A nanobody against toluene monooxygenase, swap by swap

The surface this nanobody covers on toluene monooxygenase from Actinomycetota is a largely hydrophobic patch, formed by strands near the start of the target chain and a loop near its end. All the structures and binding outcomes here are computed predictions, with no laboratory measurement behind them.

The target sequence, which may be just one domain of the enzyme: MALMPVQGQVLGDFVINLVPIDSEDSMDVVAEKIAYHSVNRRVAKQDKPLRVRHHGHVLPRDATAESAGVGALDYLEAFYSDGAP

The starting binder: QVQLVESGGGLVQAGGSLRLSCAASGLTSSDVLMAWFRRAPGKEREFVAAIIWLFGITYYADSVKGRFTISRDHAKNTVSLQMNSLRPEDTAVYYCAAVVVDGLYRISYAKRDLYWGQGTRVTVSA

Computed backbone of the complex, before any changes:
């Protein structure tokens, strides 16, 4: 298992974080890692799942970074979703 | 303007070693992440290794861990990739990349795009 850095940003934050993730991390785990330095600081925590958007598309929550084709230093946006899978 | 220039590529037999270098100019801050990526023919770009310049923290792809070492030279303002125990599957064009960071956990918003070099070809013969 190898860590790779990504550019992570929570929707509503103005800060982009350098976030180490594992290629086998699920998008739920990736979202939590992206949120770590933003939620409860510049962005309020919400009682909704965080989702990950990559290249304009929302990724399935159980997809891994590897299976979803997330590459090192790619930009990922985490956002609170009301919604569907 | 940021320029990244790779060197050190070439033809080497399997089991051999090569050292790649990336000379950086135009970076206004020592707060950068420097990285190596590679692209084999017919394949997508693959992460190889990265180093956070100021802190010396390194990252490696599983496929190269234990064989490749990324390092920095403060005097020459270069990042190097020592590649040992080379295999034919390491054959690729290797690219140096950089992103400006603001400390360990933040990317500079105005400079979040990657800067890329032109690449250097590595061929590992069986």
């Amino acid at each position: 298992m190898a860590l790779m850095p990504v550019q992570g940003q929570v929707l509503g934050d103005f800060v982009i974080n350098l976030v180490p993730i594992d290629s086998e991390d699920s998008m739920d785990v990736v979202a939590e890692k992206i949120a770590y330095h933003s939620v409860n600081r510049r962005v309020a925590k919400q009682d909704k799942p965080l989702r990950v958007r990559h290249h304009g598309h929302v990724l399935p929550r159980d997809a891994t970074a590897e299976s979803a084709g997330v590459g090192a230093l790619d930009y990922l946006e985490a956002f609170y979703s009301d919604g569907a899978p | 303007q940021v320029q990244l220039v790779e060197s050190g590529g070439g033809l080497v037999q399997a089991g051999g070693s090569l050292r790649l270098s990336c000379a950086a100019s135009g970076l206004t801050s020592s707060d950068v992440l420097m990285a190596w990526f590679r692209r084999a023919p017919g394949k997508e770009r693959e992460f190889v290794a990265a180093i956070i310049w100021l802190f010396g923290i390194t990252y490696y792809a599983d496929s190269v861990k234990g064989r490749f070492t990324i390092s920095r030279d403060h005097a020459k303002n270069t990042v190097s990739l020592q590649m040992n125990s080379l295999r034919p599957e390491d054959t690729a064009v290797y690219y140096c990349a950089a992103v400006v960071v603001d400390g360990l956990y933040r990317i500079s918003y105005a400079k979040r795009d990657l800067y890329w070099g032109q690449g250097t070809r590595v061929t590992v013969s069986a």

Residues are numbered sequentially along each chain, without an antibody numbering scheme. The binder's third variable loop, CDR3, lies against a target strand, where its Tyr105 and Ile107 form backbone hydrogen bonds with target Leu18 and Ile16. Binder Leu33, Phe37 and Leu114 gather around target Leu73, while binder Tyr59 and Asp62 meet the target's first few residues. Each mutant is built on, and compared with, the best design so far, called the template.

Ala35Val + Ile107Leu, within the binding region, is predicted to disfavor binding. In the template, Ala35 grazes target Leu73, and Ile107 rests against target Gln7, Ile16 and Leu18. The mutant cannot be placed reliably on the target, so its contacts are unknown, and either swap could be responsible.

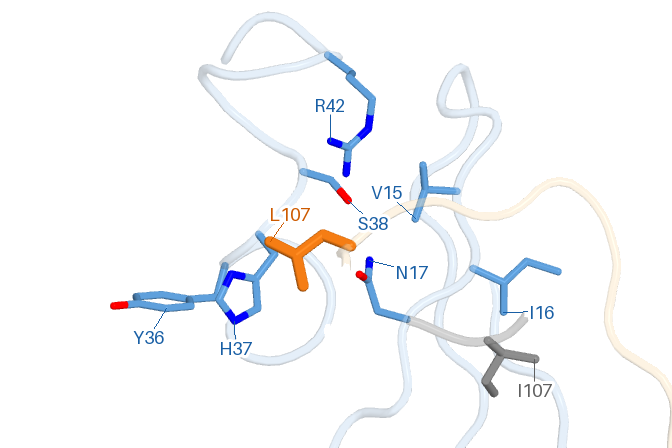
Ile107Leu overlaid on the template's pose near target Val15, Ile16 and Asn17, with the old side chain gray, the new one orange and target residues blue. In every panel, a dashed line is a polar contact in that particular model; some don't hold up in repeat predictions, and the text doesn't count them.

Arg112Gln in the binder is expected to lower affinity. Arg112 lies against target Ile16, and its backbone hydrogen bonds to target Gln7. Glutamine is shorter and uncharged but offers the same backbone, and without a dependable bound structure the cause of the drop stays open.

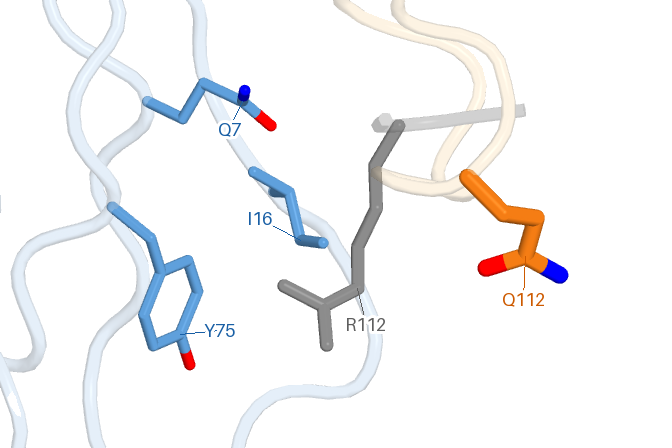
Arg112Gln overlaid on the template's pose, beside target Gln7, Ile16 and Tyr75.

For Tyr105Ile + Arg106Ile, the prediction is a setback. Binder Tyr105 pairs its backbone with target Leu18, while Arg106 touches target Val15 and sits near the like charge of target Arg42. Removing that repulsion might seem helpful, yet this double mutant finds no convincing position on the target.

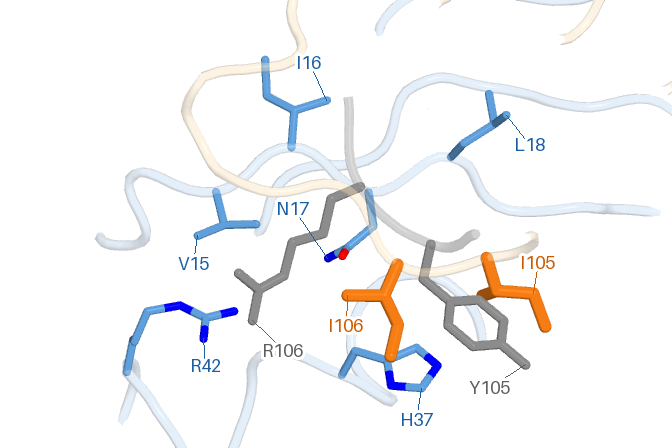
Tyr105Ile + Arg106Ile with target Val15, Leu18 and Arg42.

The Ile107Tyr mutant performs worse than the template in the modelling. No clear binding arrangement emerges for it. Isoleucine fits among target Gln7, Ile16 and Leu18 just where the two backbones pair, and a large ring with a polar tip probably suits that spot poorly.

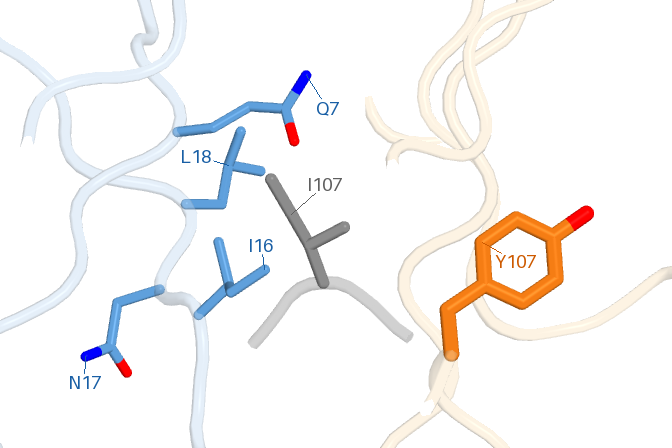
Ile107Tyr overlaid on the template's pose, among target Gln7, Ile16 and Leu18.

Leu33Tyr + Val99Glu is computed to disfavor binding. Leu33, in the binder's CDR1, contacts target Pro5, Leu18 and Leu73, and Val99 in CDR3 brushes the same Leu73. The mutant's placement is uncertain, but extra bulk or a new charge beside this greasy cluster could each be costly.

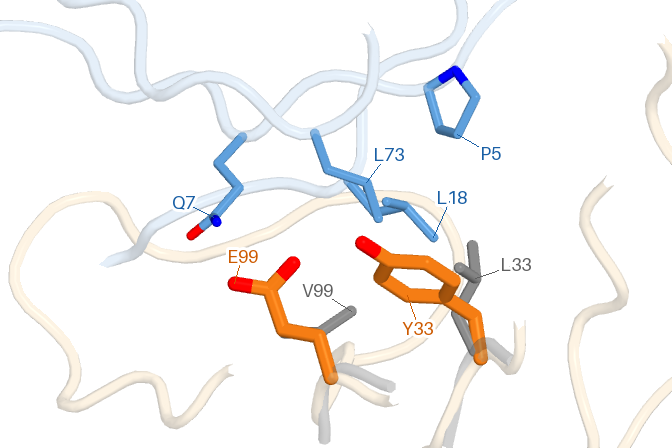
Leu33Tyr + Val99Glu overlaid on the template's pose, with target Pro5, Gln7, Leu18 and Leu73.

Arg106Thr in the binder is expected to reduce affinity. It removes the positive charge near target Arg42, along with the long side chain that leans on target Val15, and yields no trustworthy complex. Arginine's contact may be worth more than the repulsion costs.

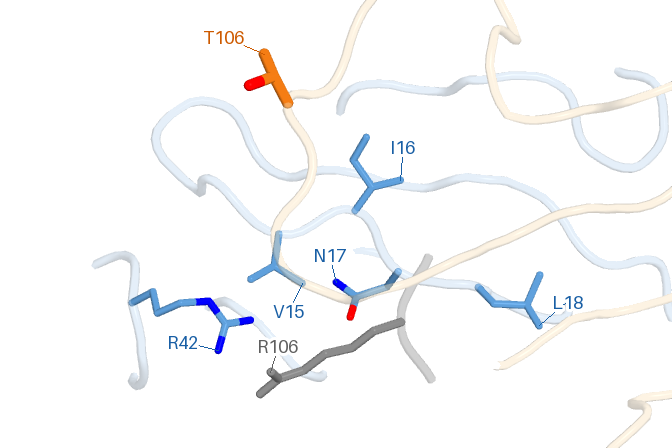
Arg106Thr overlaid on the template's pose, near target Val15 and Arg42.

For Tyr109Pro, the prediction is an improvement. The binder's tyrosine lies against target Ile16, whereas proline only skims target Phe14 and Ile16, so the contacts do not explain the gain. Proline restricts the backbone and may help hold CDR3 in a useful shape. This mutant becomes the template.

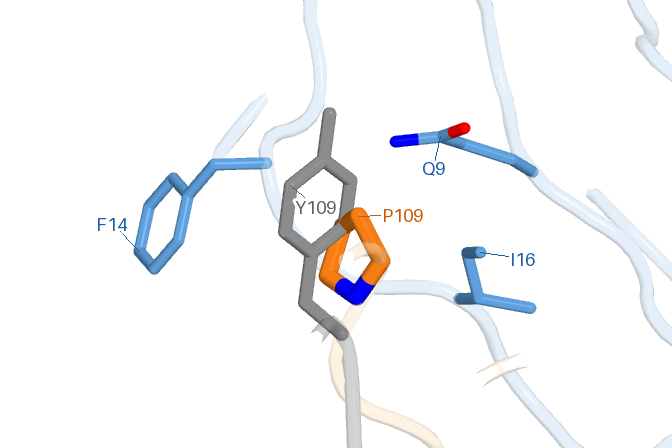
Tyr109Pro beside target Gln9, Phe14 and Ile16.

The Val99Leu + Val101Ile mutant is predicted to perform far better than the template. At binder position 99, valine contacts target Leu73, while the longer leucine reaches target Gln7. At 101, a faint touch on target Leu18 gives way to no consistent contact. Leucine's reach is a plausible source of the gain, but the swaps arrive together and neither can take sole credit. Both are carried forward.

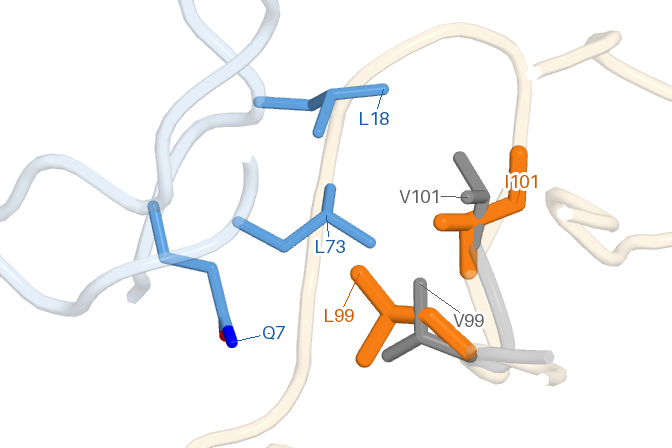
Val99Leu + Val101Ile with target Gln7, Leu18 and Leu73.

Ile107Trp, within the binding region, is predicted to strongly disfavor binding. Ile107 still nestles among target Gln7, Ile16 and Leu18 in the new template, whereas the mutant has no reliable placement. Tryptophan may be too large to fit there while the backbone stays bonded to Ile16.

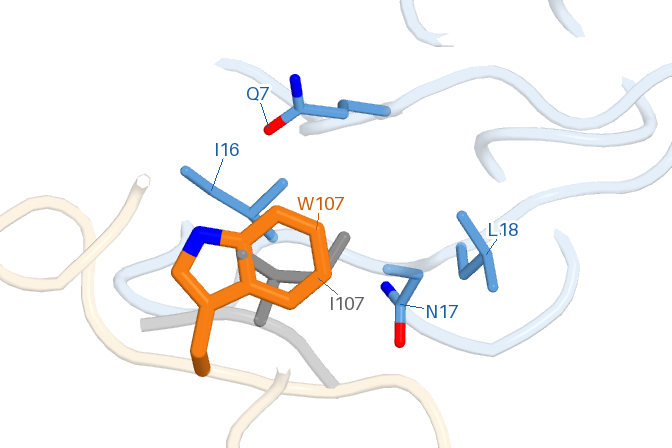
Ile107Trp among target Gln7, Ile16 and Leu18.

Tyr59Val in the binder's CDR2 is expected to lower affinity. The tyrosine spreads across target Leu3, Met4 and Pro5, while valine only just reaches Leu3 and Pro5. Binder Phe47 picks up contact with Pro5, but binder Asp62 loses its hydrogen bond to the backbone of target Met1. A broad ring seems better able to cover this stretch.

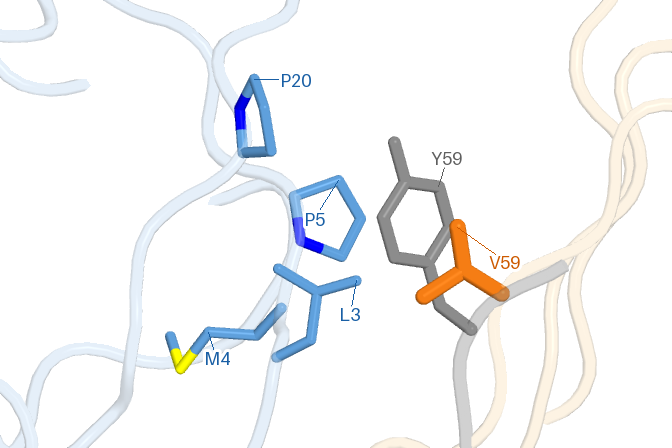
Tyr59Val with target Leu3, Met4, Pro5 and Pro20.

Leu33Tyr on its own is a large computed setback. The template's leucine sits against target Leu18 and Leu73, and with tyrosine no credible complex forms. The swap is therefore harmful without Val99Glu, probably because the rigid ring crowds a space that suits leucine.

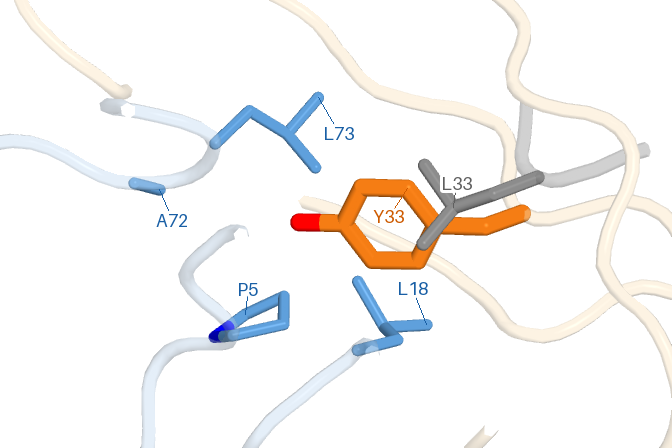
Leu33Tyr near target Pro5, Leu18 and Leu73.

The Pro109Gly mutant fares worse than the template in the prediction. In the current template, Pro109 has settled against target Ile16, while glycine keeps no lasting contact. Glycine also loosens the backbone, which fits the idea that this part of the loop benefits from stiffness.

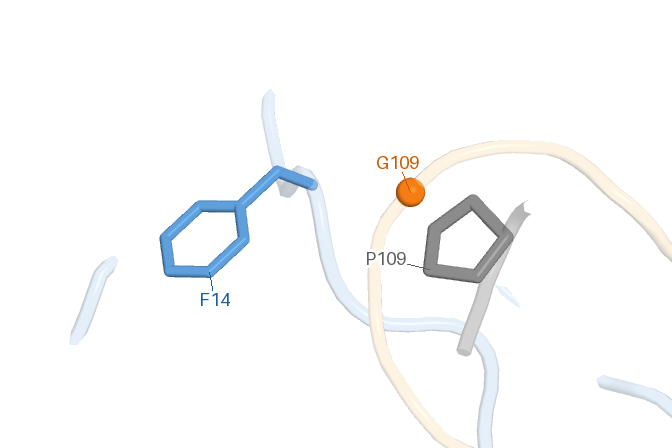
Pro109Gly near target Phe14, with the template overlaid on the mutant's pose.

Arg112Leu is modelled as strongly disfavoring binding. The backbone hydrogen bond to target Gln7 survives, but arginine's contacts with target Ile16 and Tyr75 disappear, as does the bond from binder Asp62 to target Met1. That distant loss hints that leucine disturbs how the binder sits, so the local contacts may not be the whole explanation.

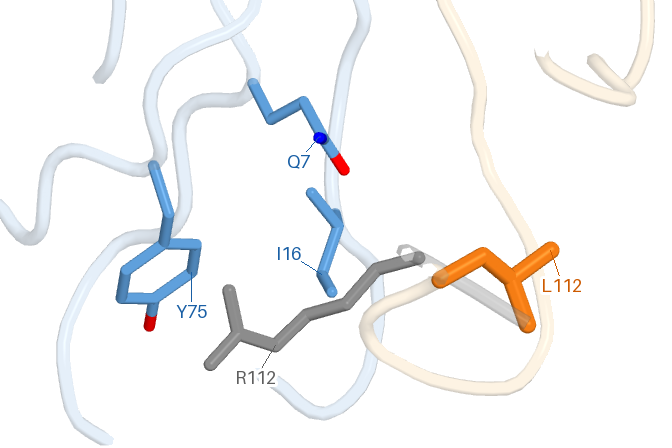
Arg112Leu beside target Gln7, Ile16 and Tyr75.

Ile107Met in the binder is expected to lower affinity sharply. Methionine is hydrophobic and close to isoleucine in size, yet the mutant cannot be positioned with any certainty. The site between target Gln7, Ile16 and Leu18 appears to select for shape, and isoleucine's branch next to the backbone also favors the extended conformation that strand pairing needs.

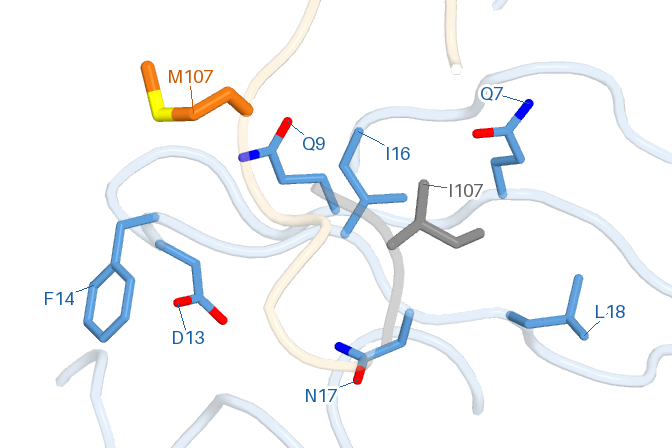
Ile107Met overlaid on the template's pose, with target residues including Gln7, Ile16 and Leu18.

For Leu99Ile, the prediction is a setback. Both side chains touch target Gln7, so the contacts alone do not account for it. The two are isomers, which suggests that the position of the branch affects the fit.

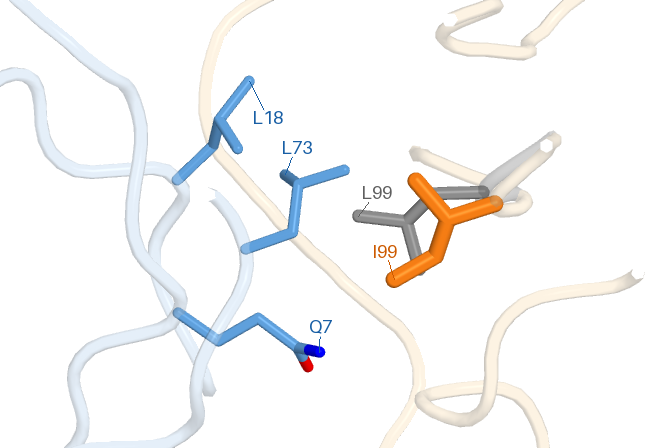
Leu99Ile with target Gln7, Leu18 and Leu73.

The Val100Glu mutant is computed to perform better than the template. Neither residue makes a stable contact with the target, so the interface offers no direct explanation. Glutamate may be more comfortable facing water, or may influence the loop's shape. The swap joins the template.

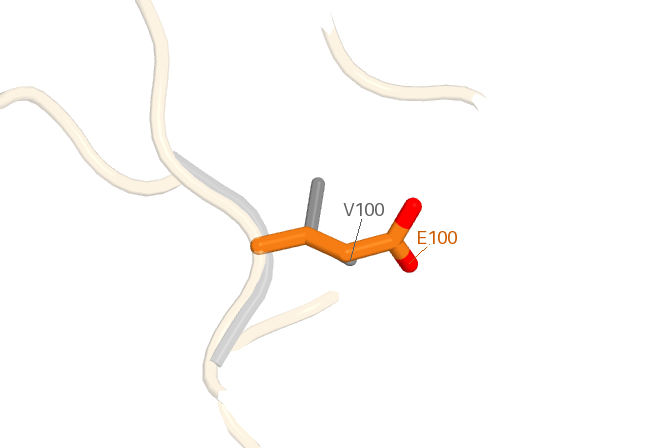
Val100Glu, with no target residue close enough to be drawn.

Leu114Tyr, within the binding region, is predicted to strongly disfavor binding. Tyrosine keeps leucine's contact with target Leu73 and even adds a hydrogen bond to that residue's backbone. Elsewhere, however, binder Pro109 loses its contact with target Ile16. Making room for the ring may shift CDR3, at a cost greater than the new bond repays.

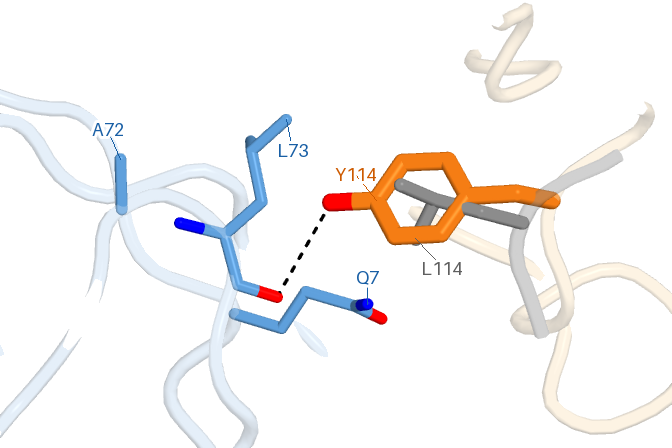
Leu114Tyr near target Gln7, Ala72 and Leu73.

Arg112Ser in the binder is expected to leave affinity about the same, and the template stays as it is. Serine keeps the backbone hydrogen bond to target Gln7 and gives up the contacts with target Ile16 and Tyr75, so those look dispensable here. Glutamine and leucine may have brought problems of their own, although they were tried on earlier templates, which could also matter.

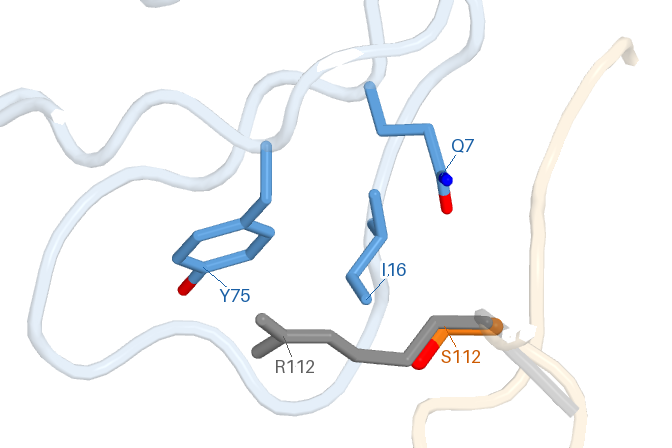
Arg112Ser beside target Gln7, Ile16 and Tyr75.

The best design of the series carries Val99Leu + Val100Glu + Val101Ile + Tyr109Pro, all in CDR3. It ranks far above the starting binder, and its interface is predicted with confidence.

Its sequence: QVQLVESGGGLVQAGGSLRLSCAASGLTSSDVLMAWFRRAPGKEREFVAAIIWLFGITYYADSVKGRFTISRDHAKNTVSLQMNSLRPEDTAVYYCAALEIDGLYRISPAKRDLYWGQGTRVTVSA

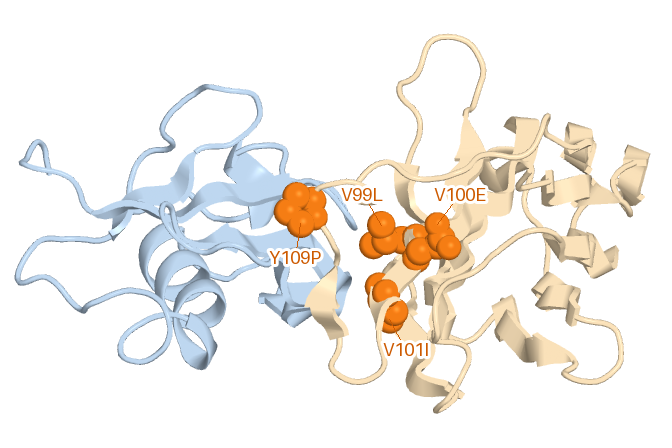
The whole final complex, with the target pale blue, the binder pale orange and the side chains that differ from the start as orange spheres.

The predictions favor a binder that pairs its CDR3 backbone with target Ile16 and Leu18, through positions 107 and 105, and surrounds that pairing with closely fitting hydrophobic side chains. On the binder, that means isoleucine at 107, where every replacement tried fares worse, and leucines at 33 and 114 against target Leu73. Binder position 59 does better with a broad tyrosine over target Leu3 to Pro5 than with valine, and 106 does best as arginine despite the positive charge nearby.

Elsewhere in CDR3, the predictions favor proline at 109, leucine at 99 against target Gln7 (introduced together with isoleucine at 101), and glutamate at 100, away from direct contact. Position 112 bonds to target Gln7 through its backbone and accepts arginine or serine, while glutamine and leucine fare poorly. They argue against glycine at 109, against assuming that similar hydrophobic residues are interchangeable at 99 or 107, and above all against aromatic rings at 33, 107 and 114.